A histidine, set in a loop between a valine and two prolines, is the most distinctive residue of the site considered here. It belongs to a blue (type 1) copper domain-containing protein from Nitrososphaerota, and the binder is a nanobody. All structures and outcomes are model predictions, so experiments might disagree.

Target: MKQTIKENTVDIVGIESPFFSPNIINVLPRQTITFDNIDGNQHTITSVKAGTIEPDGKFDSKLLAPGKKFEITLNEKGTYEYFCAVHPPMRGKIIIS

Starting nanobody: EVQLVESGGGLVQAGDSLRLSCTASGRTSSIHALAWFRQAPGKEREFVSVIVLLIDSTDYADSVRGRFSISADSAKNTVYLQMNSLKPEDTAVYYCAVITNFLSFNLRDEKSYDHWGQGTQVTVSS

Predicted structure:
Amino acid sequence: MKQTIKENTVDIVGIESPFFSPNIINVLPRQTITFDNIDGNQHTITSVKAGTIEPDGKFDSKLLAPGKKFEITLNEKGTYEYFCAVHPPMRGKIIIS
Amino acid sequence: EVQLVESGGGLVQAGDSLRLSCTASGRTSSIHALAWFRQAPGKEREFVSVIVLLIDSTDYADSVRGRFSISADSAKNTVYLQMNSLKPEDTAVYYCAVITNFLSFNLRDEKSYDHWGQGTQVTVSS
Repeated sequence: MKQTIKENTVDIVGIESPFFSPNIINVLPRQTITFDNIDGNQHTITSVKAGTIEPDGKFDSKLLAPGKKFEITLNEKGTYEYFCAVHPPMRGKIIIS
Repeated sequence: EVQLVESGGGLVQAGDSLRLSCTASGRTSSIHALAWFRQAPGKEREFVSVIVLLIDSTDYADSVRGRFSISADSAKNTVYLQMNSLKPEDTAVYYCAVITNFLSFNLRDEKSYDHWGQGTQVTVSS
């Protein structure tokens, strides 16, 4: 029996590993990516320059309350890194390929 | 170290507006978030508002949402709390507080804040 799989969805799990589930997601160009804050804390999905915590302006959810969702689309192929600006160890990647 | 000085408190009437200021000095580049808390006589200190400086993002307690607005002026190392439509229930000592480390888990929890100002009194008469 096949389990239901949420398509192009990243769950914001919390301040302990894995932080995001999945922490790396591969999505086709122009498809909607949904971030779902299932944690009890506020978080952000803030795009950063690779290997840094410096925002690069490509996307930013701002403070995302528990139970809220943030949606984006990305047109350009490549790797996009993001983090939670409230909890910097929480990092993830989006691969558009 | 970080030092915080609140100002702008006073006595006003219900319905009035008041703007509080919190000016930071010292190692201000270490400040990640700045919040306002308040404590009325006989009550526990409670969260009012917070700004996450890196992304200019804000949050508010339900009791003040729509009436209070938090903002920052990085050139002056100052954060403001604009308080509109004041009610007698807003009477309290208002404190600013900051987070300078990454061990904090909850922006609304006073235990997450590692440096505090001395407070400024706001009194709203009916």

Numbering runs sequentially along each chain, with no antibody scheme. Every replacement is made in the binder, and each step is compared with the parent sequence, the best design so far.

## Step 1: position 54

The replacement is L to H at position 54, in CDR2. The starting design has no reliable placement on the target, so the leucine's contacts are unknown. With histidine, the binder is predicted to bind less avidly. It too lacks a clear placement, leaving no contacts to explain the loss, and leucine stays.

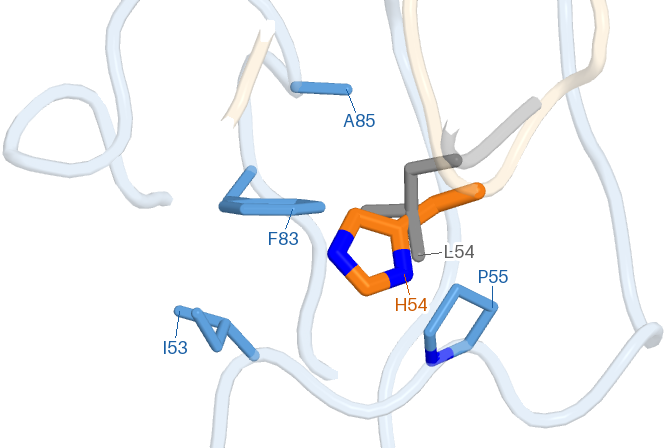
L to H at position 54, with the old side chain gray, the new one orange and target I53, P55, F83 and A85 blue. Throughout, dashed lines are the polar contacts of just the one model drawn; a bond that most other predictions lack is treated as absent in the text.

## Step 2: position 104

Next comes S to Y at position 104, in CDR3, where the serine's contacts are also unknown. Predicted binding holds steady versus the parent sequence. The complex remains uncertain, and the replacement is set aside.

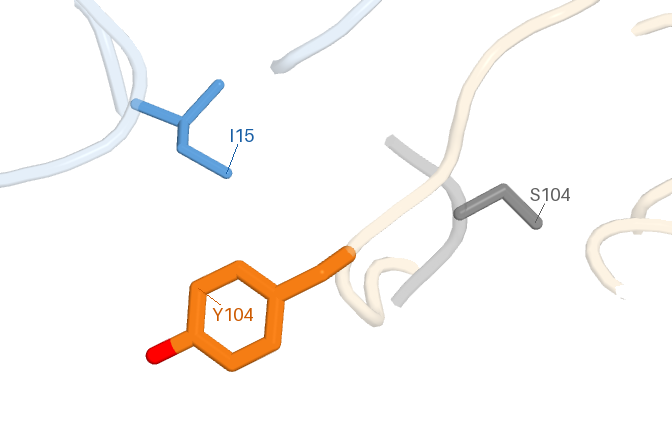
S to Y at position 104, with target I15.

## Step 3: positions 103 and 105

CDR3 takes L to R at position 103 and F to V at position 105, neither with known partners. This variant is predicted to bind better and becomes the parent sequence. A definite pose emerges: V105 rests against target I15 and makes a backbone hydrogen bond to target H87, while R103 finds no consistent partner. The smaller valine may help the loop settle, though either replacement could contribute.

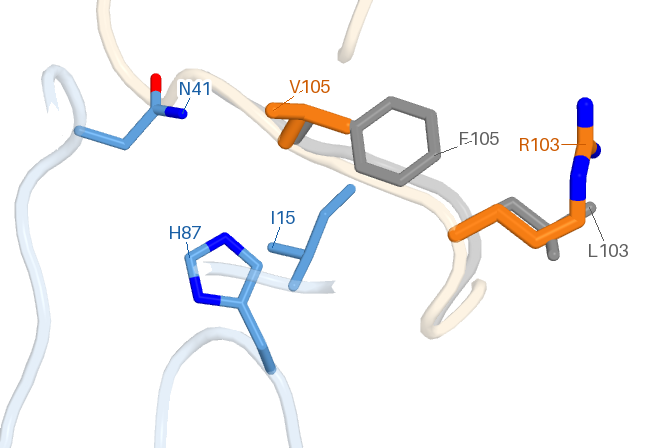
L to R at position 103 and F to V at position 105, with target I15, N41 and H87.

## Step 4: positions 57, 104 and 106

This step combines S to A at position 57, S to Y at position 104 and N to K at position 106. In CDR2, S57 lies against target K62 and L63, hydrogen bonding to the latter's backbone. S104 only grazes target H87, as N106 does target N41.

With these replacements, the binder is expected to bind far more avidly, and all three carry forward. A57 keeps its packing without the hydrogen bond, Y104 meets target I15, K106 grazes target N41, and binder V52 leaves target L63. Covering a hydrophobic isoleucine with an aromatic ring plausibly helps, but the credit cannot be divided.

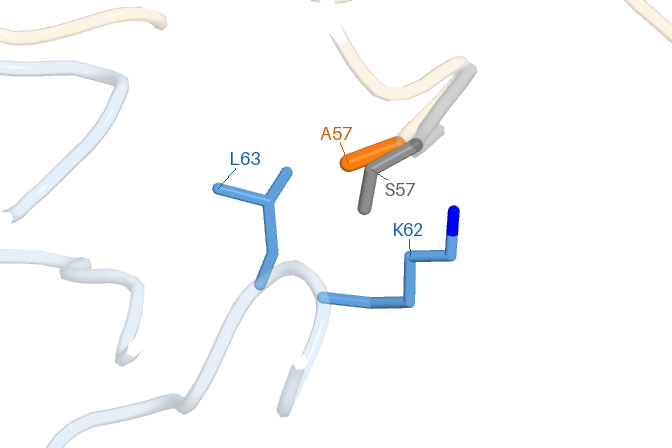
S to A at position 57, with target K62 and L63.

## Step 5: positions 55 and 104

The replacements are I to L at position 55 and Y to H at position 104. In CDR2, I55 contacts target T44 and A85 and makes a backbone hydrogen bond to target K62, while Y104 touches target I15. Modelled binding deteriorates sharply, so the parent sequence stands.

H104 still touches target I15, but L55 now meets target T46, P55 and A85 without the hydrogen bond. Binder L54 and A57 lose target P55 and K62, while binder H32 and F102 gain target P88 and P89. The whole interface seems to shift, perhaps unseating CDR2.

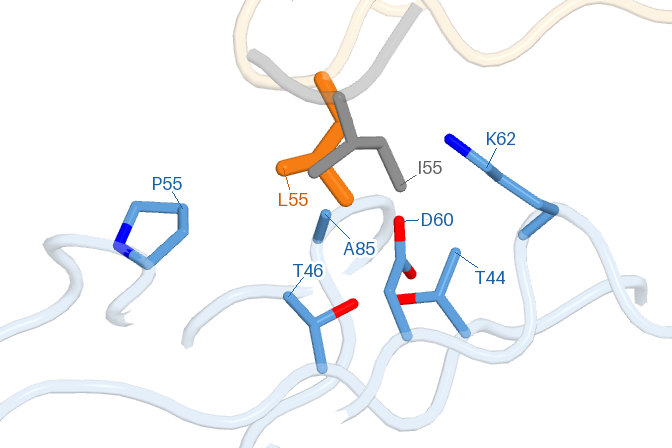
I to L at position 55, with target T44, T46, P55, K62 and A85.

## Step 6: positions 54 and 107

Here L to M at position 54 accompanies L to G at position 107, in CDR3. L54 sits against target P55 and F83, and L107 against target L63 and V86. The variant binds far worse in the prediction and is dropped. No dependable pose remains, possibly because glycine removes a hydrophobic support and loosens the loop.

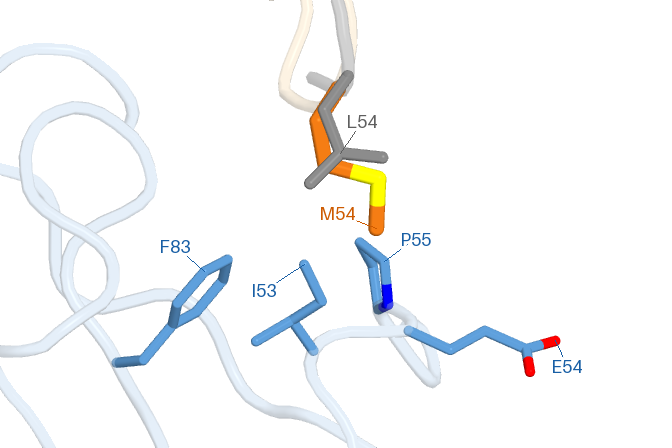
L to M at position 54, overlaid on the earlier design's pose, with target I53, P55 and F83.

## Step 7: positions 32 and 112

This step makes H to R at position 32, in CDR1, and S to D at position 112, in CDR3. Neither old residue touches the target consistently. With the pair, the binder is predicted to bind more avidly, and both join the parent sequence.

R32 only brushes target P88, and D112 has no regular partner. Elsewhere, binder V52 regains target L63, while Y104 adds packing against target G14 and a hydrogen bond to target D39. The benefit may therefore be indirect, through better seating of the loops.

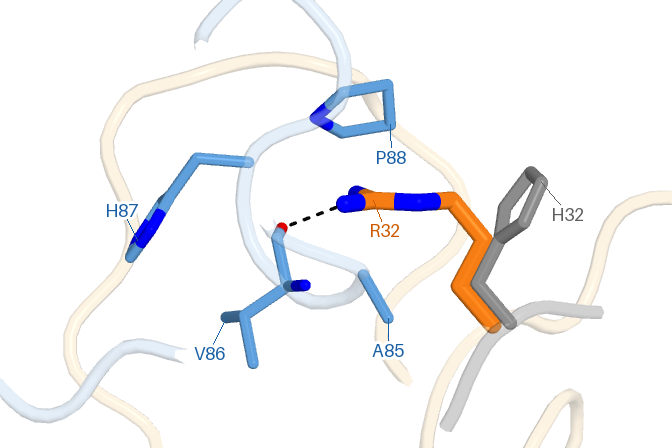
H to R at position 32, with target A85, V86, H87 and P88.

## Step 8: position 32

The replacement is R to Y at position 32, where arginine lightly touches target P88. Computed binding falls steeply versus the parent sequence, and arginine stays. Y32 makes no lasting contact, and binder Y104 loses target G14. Arginine seems to matter more than its slight contact suggests, perhaps through its charge or flexible reach.

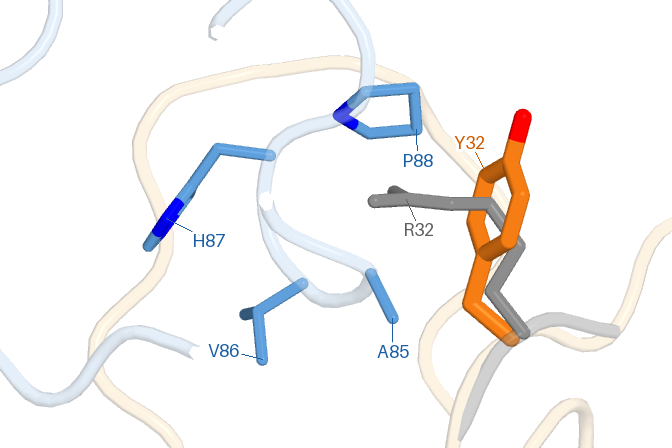
R to Y at position 32, with target A85, V86, H87 and P88.

## Step 9: positions 54 and 57

Now L to M at position 54 is paired with A to D at position 57. L54 contacts target P55 and F83, and A57 contacts target K62 and L63. The variant is predicted to bind much worse and is discarded.

M54 keeps both partners. D57 stays against target K62 and trades packing on target L63 for a hydrogen bond to its backbone, while binder Y104 loses target G14. Partly burying a carboxylate could be costly, as could immobilizing a flexible methionine.

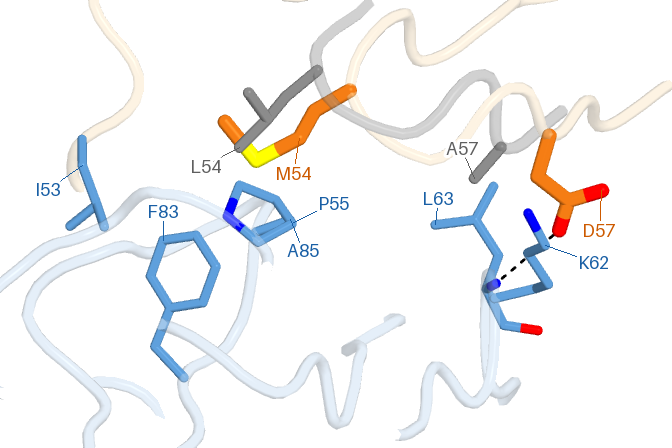
L to M at position 54 and A to D at position 57, with target P55, K62, L63 and F83.

## Step 10: positions 57, 102 and 104

The replacements are A to V at position 57, F to L at position 102 and Y to W at position 104. A57 touches target K62 and L63, and F102, in CDR3, touches target P88. Y104 nestles among target G14, I15, N41 and H87, hydrogen bonding to target D39.

With these changes, the binder is expected to bind far less avidly, and none is kept. Its placement becomes uncertain. Tryptophan's bulk and lack of a hydroxyl offer one possible cause among several.

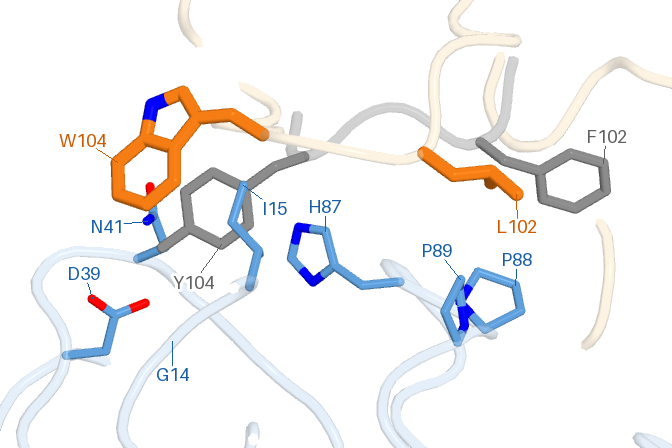
Y to W at position 104 and F to L at position 102, with target I15, D39, H87 and P88.

## Step 11: positions 52, 55 and 104

This step joins V to I at position 52, I to E at position 55 and Y to R at position 104. In CDR2, V52 contacts target L63 and A85, and I55 contacts target T44, K62 and A85. Y104 lies by target I15 and D39. Predicted binding deteriorates greatly, and the parent sequence stands. No clear pose survives, plausibly because two charges land where uncharged side chains were packed.

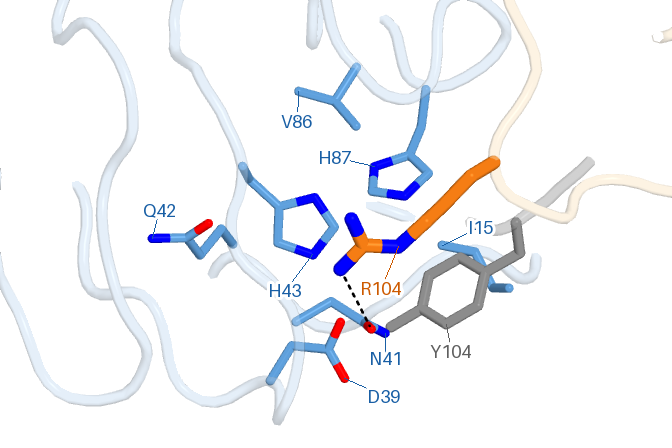
Y to R at position 104, with target I15, D39, N41 and H87.

## Step 12: position 105

The replacement V to F at position 105 restores the starting residue. V105 currently makes backbone hydrogen bonds to target N41 and H87. The phenylalanine variant is modelled to bind far worse, so valine remains.

F105 leans on target V86 and keeps only the bond to target H87. Its neighbor Y104 moves onto target F19 and P89, giving up target G14, D39 and N41. The larger side chain apparently gains its own contact at the cost of displacing the tyrosine.

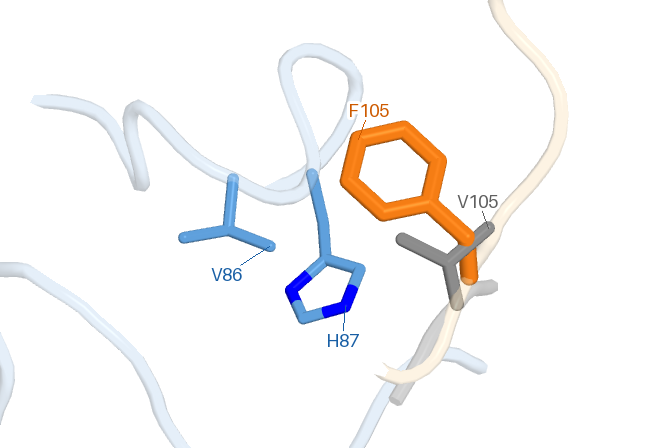
V to F at position 105, with target V86 and H87.

## Step 13: positions 55, 59 and 106

The replacements are I to G at position 55, D to W at position 59 and K to Y at position 106. I55 contacts target T44, K62 and A85, D59 in CDR2 hydrogen bonds to target Q42, and K106 rests on target N41. With all three, predicted binding is much weaker, and they are dropped. There is no trustworthy pose to inspect, but lost isoleucine packing or a lost aspartate bond could contribute.

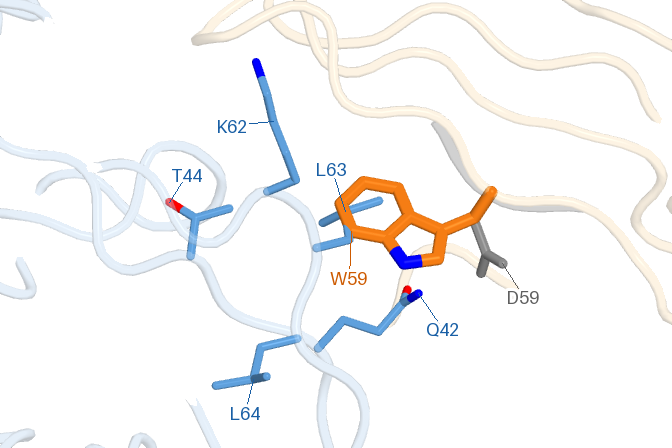
D to W at position 59, overlaid on the earlier design's pose, with target Q42, T44, K62 and L63.

## Step 14: positions 104 and 107

CDR3 takes Y to E at position 104 and L to I at position 107. Y104 lies among target G14, I15, D39, N41 and H87, and L107 covers target L63 and V86. Computed binding drops far below that of the parent sequence, which is retained. The pose is unresolved; glutamate lacks the ring and may also repel target D39.

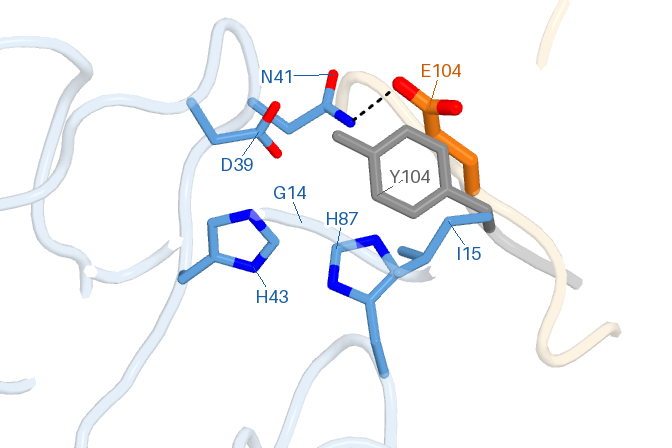
Y to E at position 104, with target G14, I15, D39, N41 and H87.

## Step 15: position 102

The replacement is F to W at position 102, whose ring lies against target P88. The tryptophan variant is predicted to bind worse, and phenylalanine stays. W102 touches the same proline, so the contacts do not explain the difference.

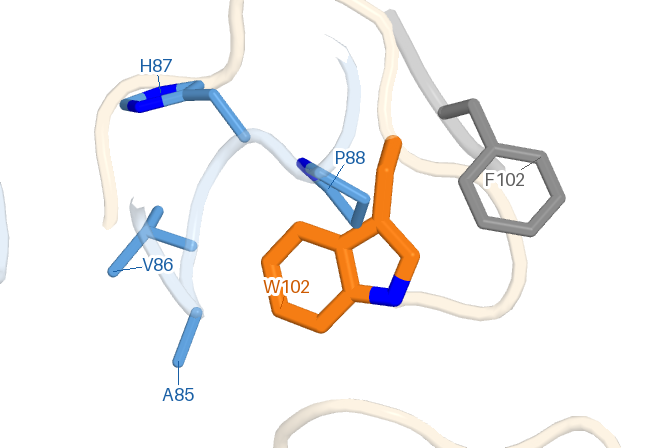
F to W at position 102, with target V86, H87 and P88.

## Step 16: positions 32 and 104

Here R to H at position 32 accompanies Y to P at position 104. R32 skims target P88, while Y104 engages target G14, I15, D39, N41 and H87. With this pair, the binder is expected to bind far less avidly, and neither is kept.

H32 grazes target V86, P104 retains only target I15, and binder V105 loses its backbone bond to target N41. Proline probably fills less of the site and constrains the neighboring backbone, though losing arginine may also count.

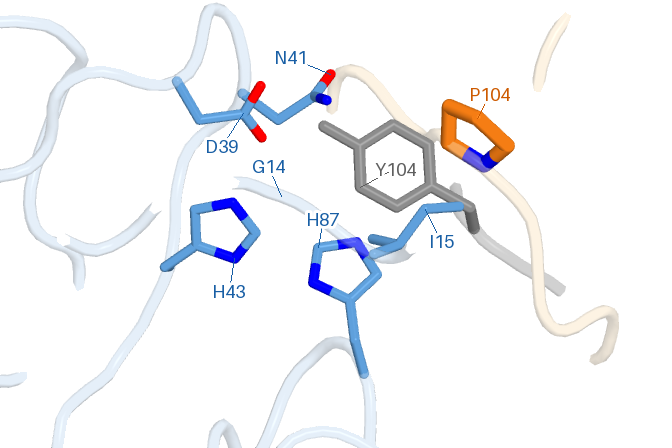
Y to P at position 104, with target G14, I15, D39, N41 and H87.

## Step 17: position 33

The replacement is A to I at position 33, in CDR1, where alanine has no consistent target partner. Predicted binding improves over the parent sequence, and isoleucine is kept. I33 reaches target V86, and binder R32 gains a hydrogen bond to the backbone of target A85. The larger hydrophobic side chain likely fills a gap and helps position the arginine.

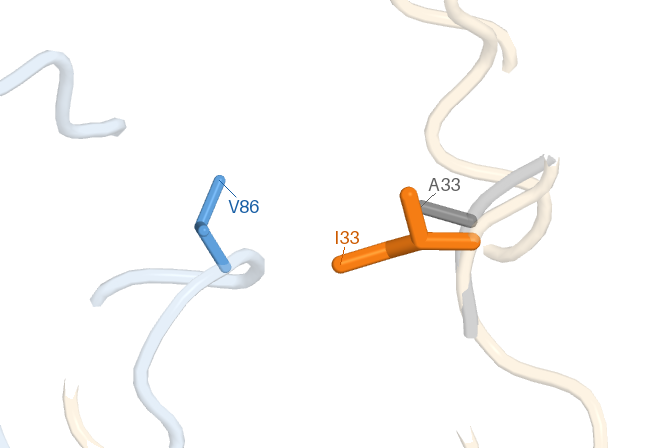
A to I at position 33, with target V86.

## What this target wants

The best design comes from step 17 and is predicted to bind far better than the start, with a confidently modelled interface. Its new residues are R32, I33, A57, R103, Y104, V105, K106 and D112.

Final nanobody: EVQLVESGGGLVQAGDSLRLSCTASGRTSSIRILAWFRQAPGKEREFVSVIVLLIDATDYADSVRGRFSISADSAKNTVYLQMNSLKPEDTAVYYCAVITNFRYVKLRDEKDYDHWGQGTQVTVSS

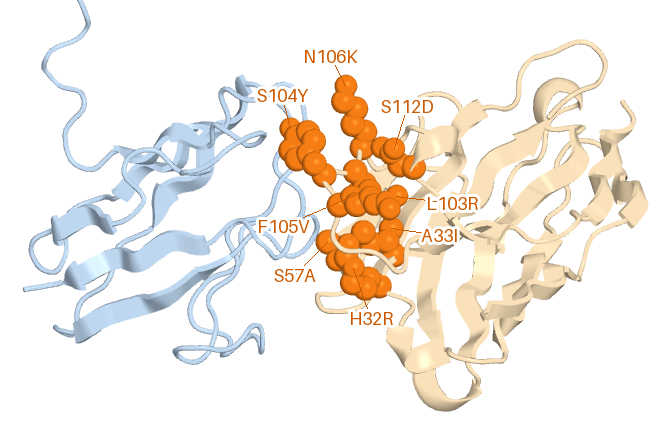
The final complex, with the target pale blue, the binder pale orange and side chains that differ from the start as orange spheres.

The predictions favor hydrophobic cover around the target's H87 loop: binder V52 and I55 on target A85, I33 and L107 on target V86, and F102 on target P88. Alongside, they favor leucine at position 54 against target P55 and F83, and a small alanine at position 57 against target K62 and L63.

They also favor well-placed hydrogen bonds. Tyrosine at position 104, neutral when introduced alone into the starting design, ultimately packs among target G14, I15, N41, H43 and H87 while bonding to target D39. A compact valine at position 105 allows backbone bonds to target N41 and H87. Arginine at position 32 reaches the backbone of target A85 and V86, and aspartate at position 59 pairs with target Q42.

The clearest things to avoid, from single replacements, are tyrosine at binder position 32 and phenylalanine at 105, followed by histidine at 54 and tryptophan at 102. The predictions also disfavor replacing binder I55, A57, Y104 or L107, though that evidence comes only from combined replacements.